User: The target is an Hpt domain-containing protein from Dyella.

Target sequence: MRPVPAHRSSLIHSAEAREIFISGCEADLKVIRRAQRSRDKDSLFRRLHALRGALIVFGETETAVLCEHAEEDLRRHSVSTCAATLRHFEEAIRAVIEIYKRCHGCDGARRRDQQTGRDRL

Starting binder: ERERREVRFEIEFILRFVRELRRRIAKRDDDDEESNDNVRQALEEVIEILEEYAPGNPDARRLLREAKDMDDDDLLDVLELLIEIAEILIEHV

Predicted structure:
């Protein structure tokens, strides 16, 4: 099968795009935690669906697969039964978020670098 | 079928992304050139992504050509056009 073109990695180079990704994912993860506590499957599906789209566009293929696995697990089992799968996905996407926050183009990192000056060349 | 679902996920995210970007640009008190350059870079990438899904949709292709021809200074106008394009493409997925 032909692989998907790699052009989607270009959005990751935009500081504005990374900021939107970070803030959107963090908001969705808050909703996911709330939906887990209340066992609200519909809310979980909607948030996982949105996160998968973001992960695909940003080229985070491995994490997108974990998101898909969580969606499939929720289709077949209760929220309580899916807790480990959801935790695994949450850990993976938080790792992605942390990497993006440390990128030079991230708005927060850009402001901090400008205030403290640059000590690495 | 699976490729069609992935296309829908991508276009849905692009629409959400462009709407959020429009909201942020409309709320800015001042522009700096570095921020505008980052936005232009993101818009160029969005156009390339949407062009991948435009074959078979003459309205989307025409609007994408218009977006590529627009002045770099009119970021909000480009964003409005990209939102329209994404909405057209979602209807055909």
């Amino acid at each position: 099968m032909r692989p998907v073109p790699a052009h989607r990695s270009s959005l990751i180079h935009s500081a504005e795009a990374r900021e939107i990704f970070i803030s959107g994912c963090e908001a969705d993860l808050k909703v996911i935690r709330r939906a887990q506590r209340s066992r609200d499957k519909d809310s979980l599906f909607r948030r996982l669906h949105a996160l998968r789209g973001a992960l695909i566009v940003f080229g985070e293929t491995e994490t997108a697969v974990l998101c898909e696995h969580a969606e499939e697990d929720l289709r077949r089992h209760s929220v309580s039964t899916c807790a480990a799968t959801l935790r695994h996905f949450e850990e993976a996407i938080r790792a992605v978020i942390e990497i993006y926050k440390r990128c030079h183009g991230c708005d927060g990192a850009r402001r901090r670098d400008q205030q403290t000056g640059r000590d690495r060349l | 079928e699976r490729e069609r679902r992935e296309v829908r996920f991508e276009i849905e995210f692009i629409l959400r992304f462009v709407r959020e970007l429009r909201r942020r640009i409309a709320k800015r008190d001042d522009d700096d050139e570095e921020s505008n350059d980052n936005v232009r870079q993101a818009l160029e990438e969005v156009i390339e992504i949407l062009e991948e899904y435009a074959p078979g949709n003459p309205d989307a292709r025409r609007l994408l050509r218009e977006a590529k021809d627009m002045d770099d200074d009119d970021l909000l106008d480009v964003l409005e056009l990209l939102i329209e394009i994404a909405e057209i493409l979602i209807e055909h997925v």

All structures and binding outcomes here are computed from models of the complex, not measured.

Is the F13Y variant a stronger or weaker binder than the starting design?

Expert: Much stronger, by prediction, so it becomes the current lead. Position 13, on the binder's first helix, rests against the target's Gly53, Ala54, Val57 and Phe58 both before and after the mutation. The small glycine and alanine plausibly leave room for a flat ring. Tyrosine adds only a hydroxyl, and no new contact accounts for the gain.

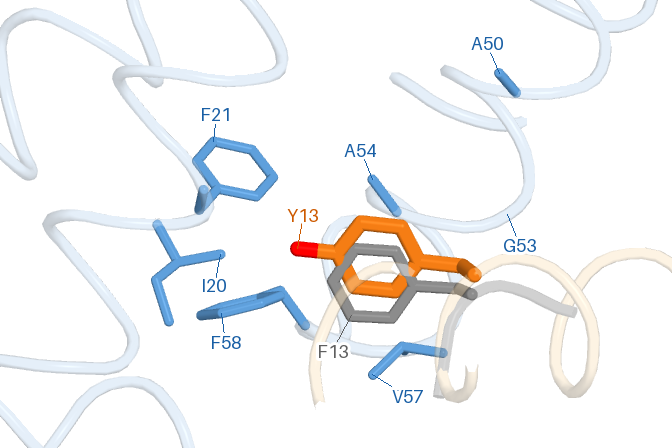
F13Y, with the old side chain in gray, the new one in orange and target residues, including Gly53, Ala54, Val57 and Phe58, in blue. Throughout, dashed lines are the polar contacts of just the one model drawn; only those that persist from model to model count as bonds in the text.

User: Would the F17Y variant outcompete the current lead for the target?

Expert: No, it is predicted to lose by a wide margin. One helical turn along, the binder's Phe17 lies against the target's Leu11, Ala17 and Ile20. Tyrosine keeps the last two but loses Leu11. The binder's second helix also gives up contacts, Asn38 with target Ser14 and Glu45 with target Ser10 and Leu11. A hydroxyl may be hard to accommodate in this nonpolar spot.

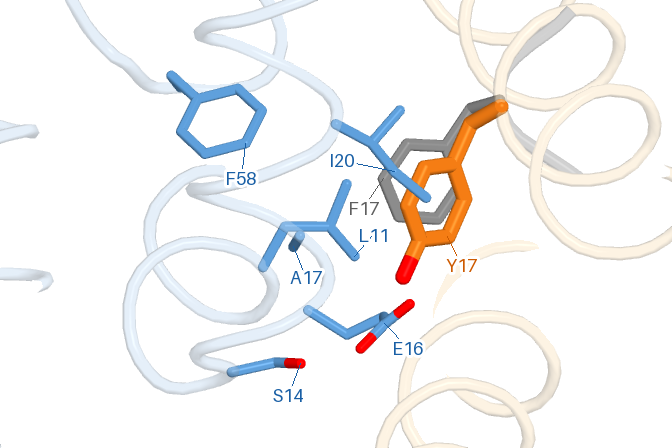
F17Y near the target's Leu11, Ala17 and Ile20.

User: If Y13W goes into the binder, is the complex more or less stable?

Expert: Far less stable in the model. Tryptophan touches the same target residues as tyrosine, and the binder's Glu6 now reaches target Ile56. However, binder Phe17 parts from target Leu11, and binder Asn38 loses its backbone hydrogen bond with target Ser14. The larger double ring probably disturbs the fit of the surrounding interface.

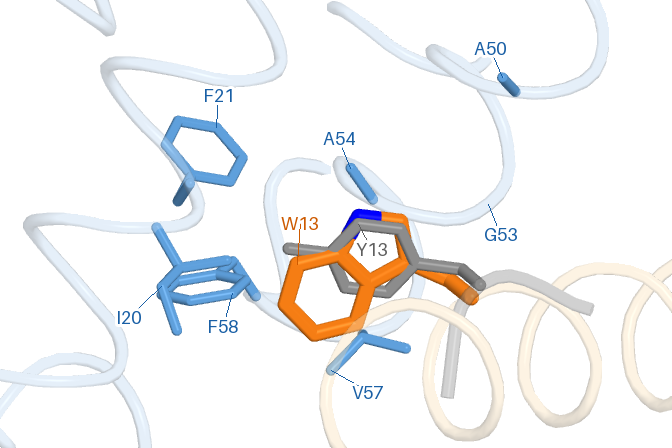
Y13W beside the target's Gly53, Ala54, Val57 and Phe58.

User: Does E20D make this a weaker binder?

Expert: No, predicted binding is essentially unchanged, and the lead keeps Glu20. This first-helix residue leans on the target's Ile20, as does aspartate. Shortening the side chain while preserving its charge seems to cost little.

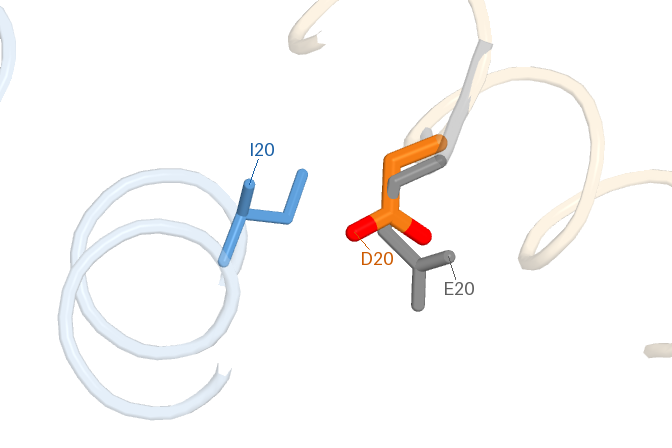
E20D next to the target's Ile20.

User: R2N: keep or toss, binding-wise?

Expert: Either, since binding is predicted to be about the same, so Arg2 stays. It sits at the start of the binder's first helix and forms a salt bridge with target Glu68 in the starting design. In the current lead it has no lasting contact with the target, nor does asparagine, which may be why the charge is dispensable.

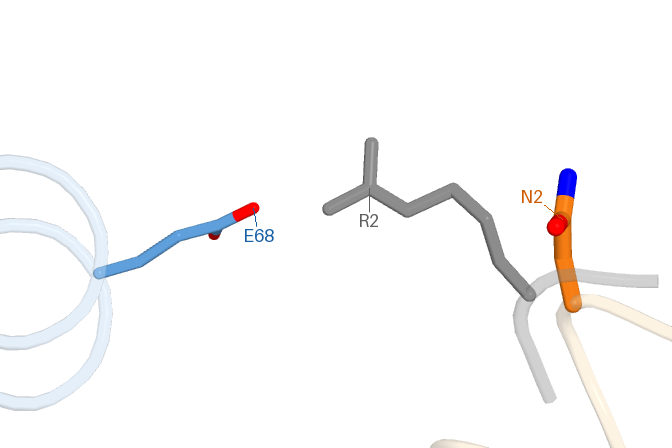
R2N with the target's Glu68.

User: Is the A42W variant stronger or weaker than the current lead?

Expert: Much weaker, according to the prediction. Ala42, on the binder's second helix, only grazes the target's Leu11 and Ser14. Tryptophan presses against Leu11, but the binder shifts position. Its Ser35 gains a hydrogen bond to target Glu16, while its Ile14, Phe17 and Asn38 lose their contacts with target Val57, Leu11 and Ser14, respectively. There seems to be too little room for so large a ring.

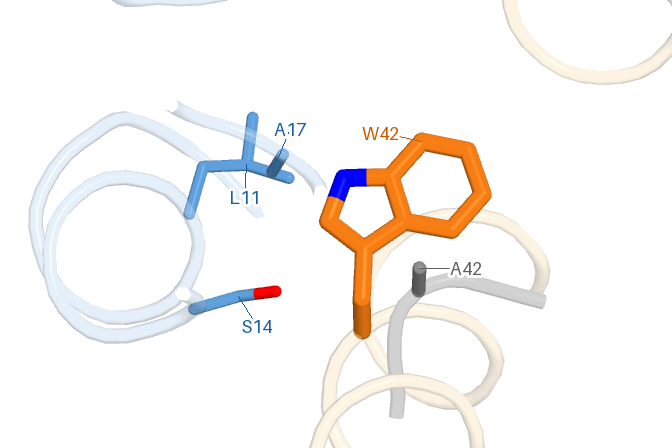
A42W near the target's Leu11, Ser14 and Ala17.

User: Would Y13M outcompete the current lead?

Expert: No, it is expected to lose badly. Of the target patch that tyrosine covers, methionine touches only Gly53. The binder moves, its Glu10 leaves target Val57, and its Arg24 loses a salt bridge with target Glu19. Being hydrophobic is apparently not enough, as a flexible chain lacks the broad face of a ring.

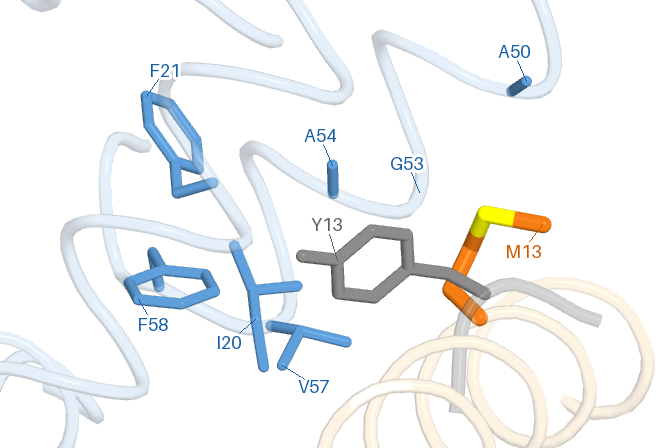
Y13M with the target's Gly53, Ala54, Val57 and Phe58.

User: With E10Y, is the complex more or less stable?

Expert: Less stable, as modelled. Glu10, on the binder's first helix, lies against the target's Ile56 and Val57. Tyrosine keeps Val57 but trades Ile56 for Val4, near the target's N-terminus. The ring may be too bulky to settle where glutamate does.

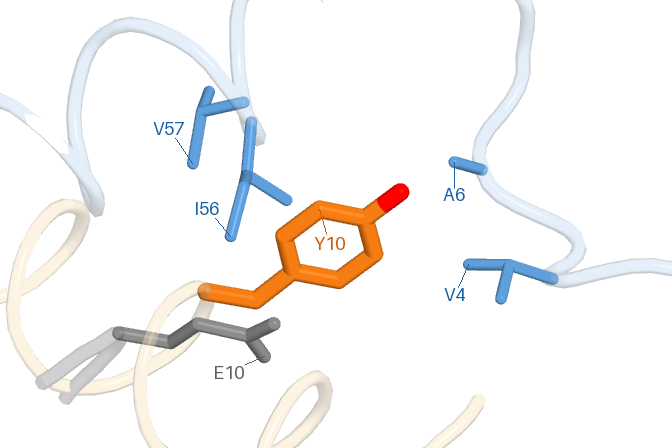
E10Y among the target's Val4, Ile56 and Val57.

User: Does E20W weaken the binder?

Expert: Yes, the prediction is far weaker binding. Glutamate rests on the target's Ile20, but with tryptophan the model finds no reliable placement for the binder, so there are no new contacts to interpret. Since aspartate is tolerated, excess bulk or the loss of charge could be responsible.

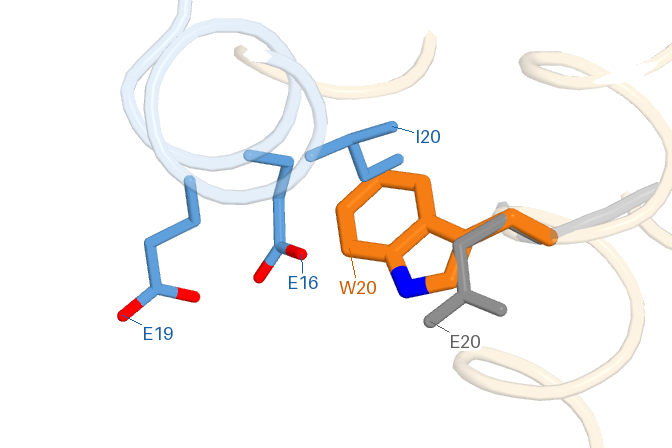
E20W laid onto the earlier design's pose, near the target's Glu16, Glu19 and Ile20.

User: E20Y: keep or toss?

Expert: Toss, as predicted binding worsens sharply. Tyrosine still touches the target's Ile20, but the binder's Arg24 leaves that residue and gains a salt bridge with target Glu16, while binder Phe17 loses target Leu11. A ring at position 20 seems to unsettle its neighbours along the helix.

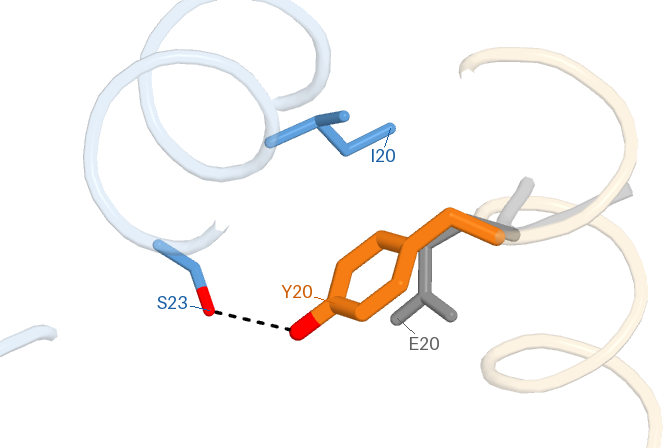
E20Y beside the target's Ile20 and Ser23.

User: Is N38S stronger or weaker than the current lead?

Expert: Stronger in the predictions, and it joins F13Y in the lead. Asn38, on the binder's second helix, has a backbone hydrogen bond with target Ser14. Serine keeps it, adds another to Ser14 and bonds to the backbone of target Ala15 and Glu16. That is where a target helix begins, and a short hydroxyl side chain is well suited to the exposed backbone amides typical of such a site. Elsewhere, target Arg8 gains a salt bridge with binder Glu10 and a hydrogen bond with binder Tyr53.

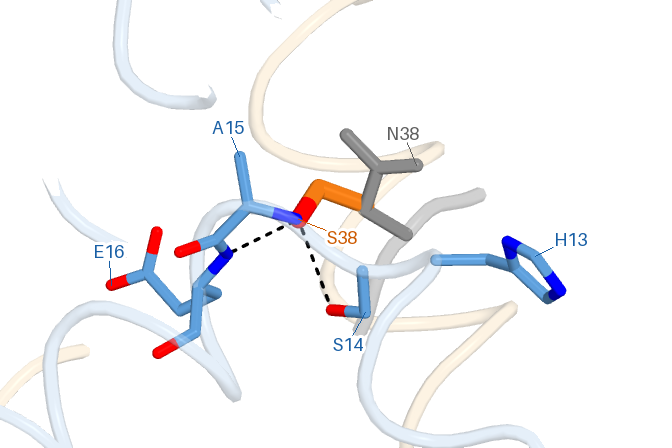
N38S at the target's His13, Ser14, Ala15 and Glu16.

User: Would Y13F outcompete this new lead?

Expert: No, it would plausibly lose, going by the model. Phenylalanine covers the same target residues as tyrosine, Gly53, Ala54, Val57 and Phe58, and the only contact lost is the one between binder Tyr53 and target Arg8. Tyrosine is therefore preferred with either asparagine or serine at 38, though the contacts do not show what its hydroxyl contributes.

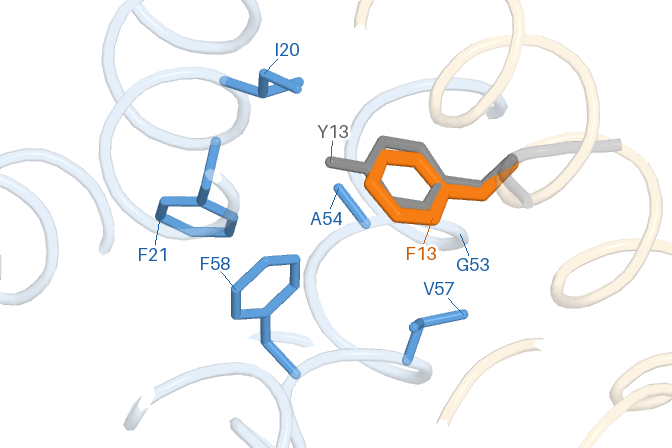
Y13F against the target's Gly53, Ala54, Val57 and Phe58.

User: If E20Y goes in now that Ser38 is present, is the complex more or less stable?

Expert: Far less stable, by prediction. Glutamate still sits against the target's Ile20, whereas the tyrosine variant yields no trustworthy binding arrangement. The extra hydrogen bonds from the binder's Ser38 do not appear to compensate for a ring here.

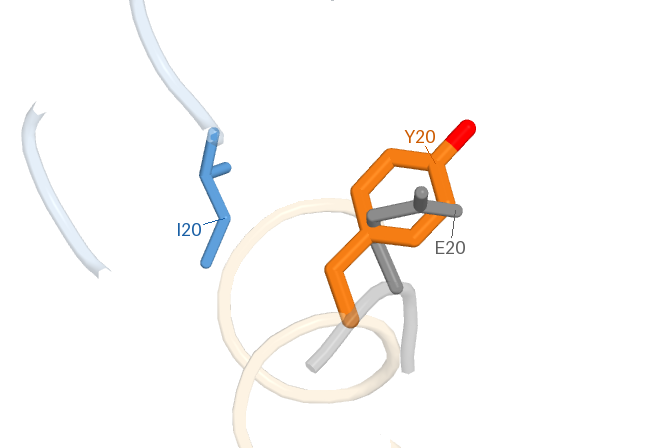
E20Y with the target's Ile20.

User: Does A42S make the binder weaker?

Expert: Yes, it is predicted to be weaker. The binder's Ala42 lightly brushes the target's Leu11, Ser14 and Ala17. Serine forms a hydrogen bond with Ser14, but binder Val39 loses contact with target Glu16. The new bond may not repay the cost of taking a hydroxyl out of water. Together with the tryptophan result, this suggests the site suits something both small and nonpolar.

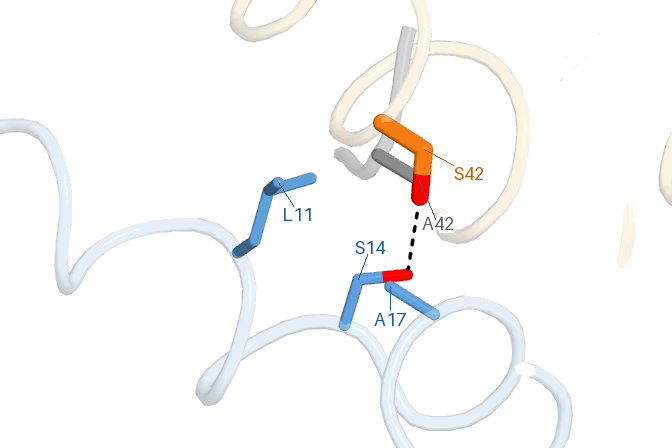
A42S near the target's Leu11, Ser14 and Ala17.

User: F9Y: keep or toss?

Expert: Either, because computed binding is about the same, and the lead retains Phe9. This first-helix ring lies against the target's His49 and Arg52. Tyrosine keeps both, reaches target Gly53 and Ile56, and hydrogen bonds to Arg52. These polar neighbours can evidently accommodate a hydroxyl, but the added contacts bring no clear benefit.

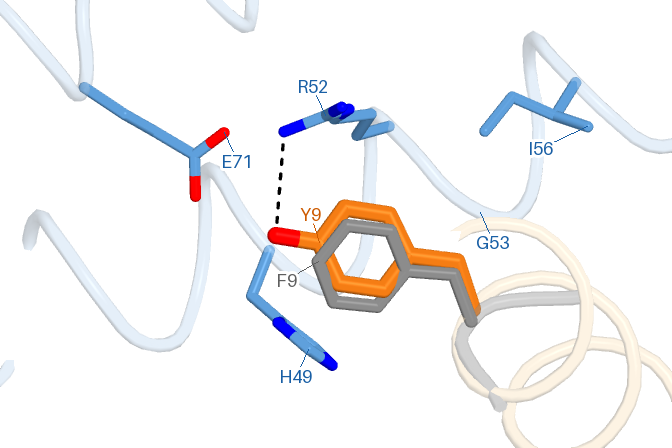
F9Y beside the target's His49, Arg52, Gly53 and Ile56.

User: Is E10A stronger or weaker than the current lead?

Expert: Stronger, as predicted, and it is carried forward. Glutamate forms a salt bridge with target Arg8 and lies against target Ile56 and Val57, while alanine only skims those two and Gly53. The binder also loses hydrogen bonds from its Glu12 to target His49 and its Tyr53 to target Arg8, although its Arg2 regains the salt bridge with target Glu68 and comes near the like-charged Arg52. The contacts alone do not explain the gain. Alanine favors helices and may spare the hydrophobic patch a bulky or charged neighbour, which would also fit the result with tyrosine.

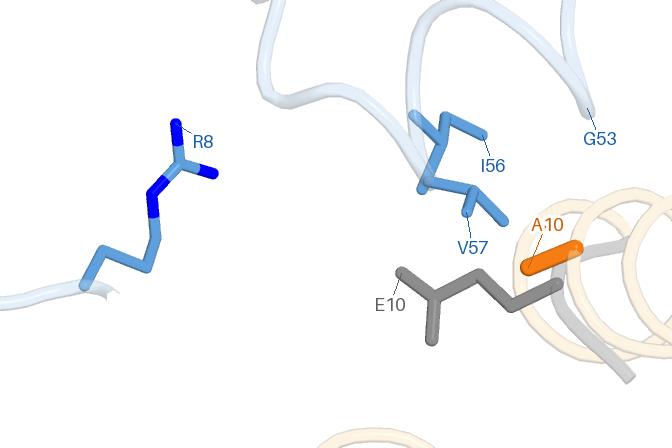
E10A with the target's Arg8, Gly53, Ile56 and Val57.

User: Which design is best overall, and what does this target want from a binder?

Expert: The best carries E10A/F13Y/N38S. It is predicted to bind far better than the starting design, and its interface is modelled with confidence.

Final binder: ERERREVRFAIEYILRFVRELRRRIAKRDDDDEESNDSVRQALEEVIEILEEYAPGNPDARRLLREAKDMDDDDLLDVLELLIEIAEILIEHV

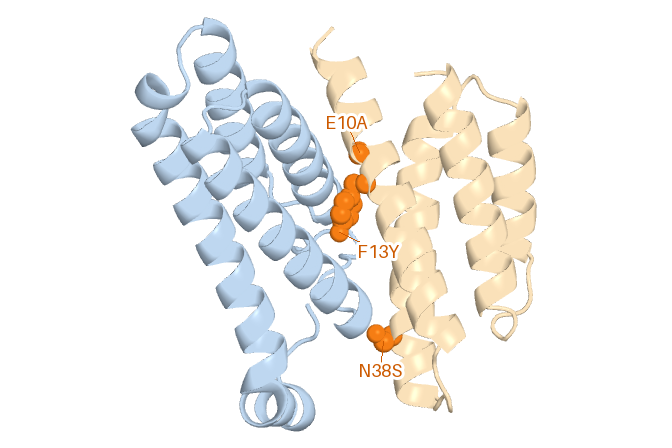
The whole final complex, with the target in pale blue, the binder in pale orange and the E10A/F13Y/N38S side chains as orange spheres.

The predictions favor a row of aromatic residues on the binder's first helix, each matched to its site. Position 13 does best with tyrosine over the target's Gly53, Ala54, Val57 and Phe58, ahead of phenylalanine and far ahead of tryptophan or methionine. Position 17 prefers phenylalanine to tyrosine against target Ala17 and Ile20, while position 9 accepts either beside target His49 and Arg52.

Around these rings, the models favor modest side chains: alanine at binder position 10, and glutamate or aspartate at 20. On the second helix, they favor serine at 38, bonding to the target from Ser14 to Glu16, and alanine at 42. The binder's Leu21 and Arg24 also meet target Ile20, and Arg24 pairs with target Glu19, though neither binder residue is tested by mutation.

The predictions argue against large rings at binder positions 10, 20 and 42, and against a hydroxyl at 17 or 42. They also suggest that an extra hydrogen bond or salt bridge is worth having only when it suits the fit of the whole interface.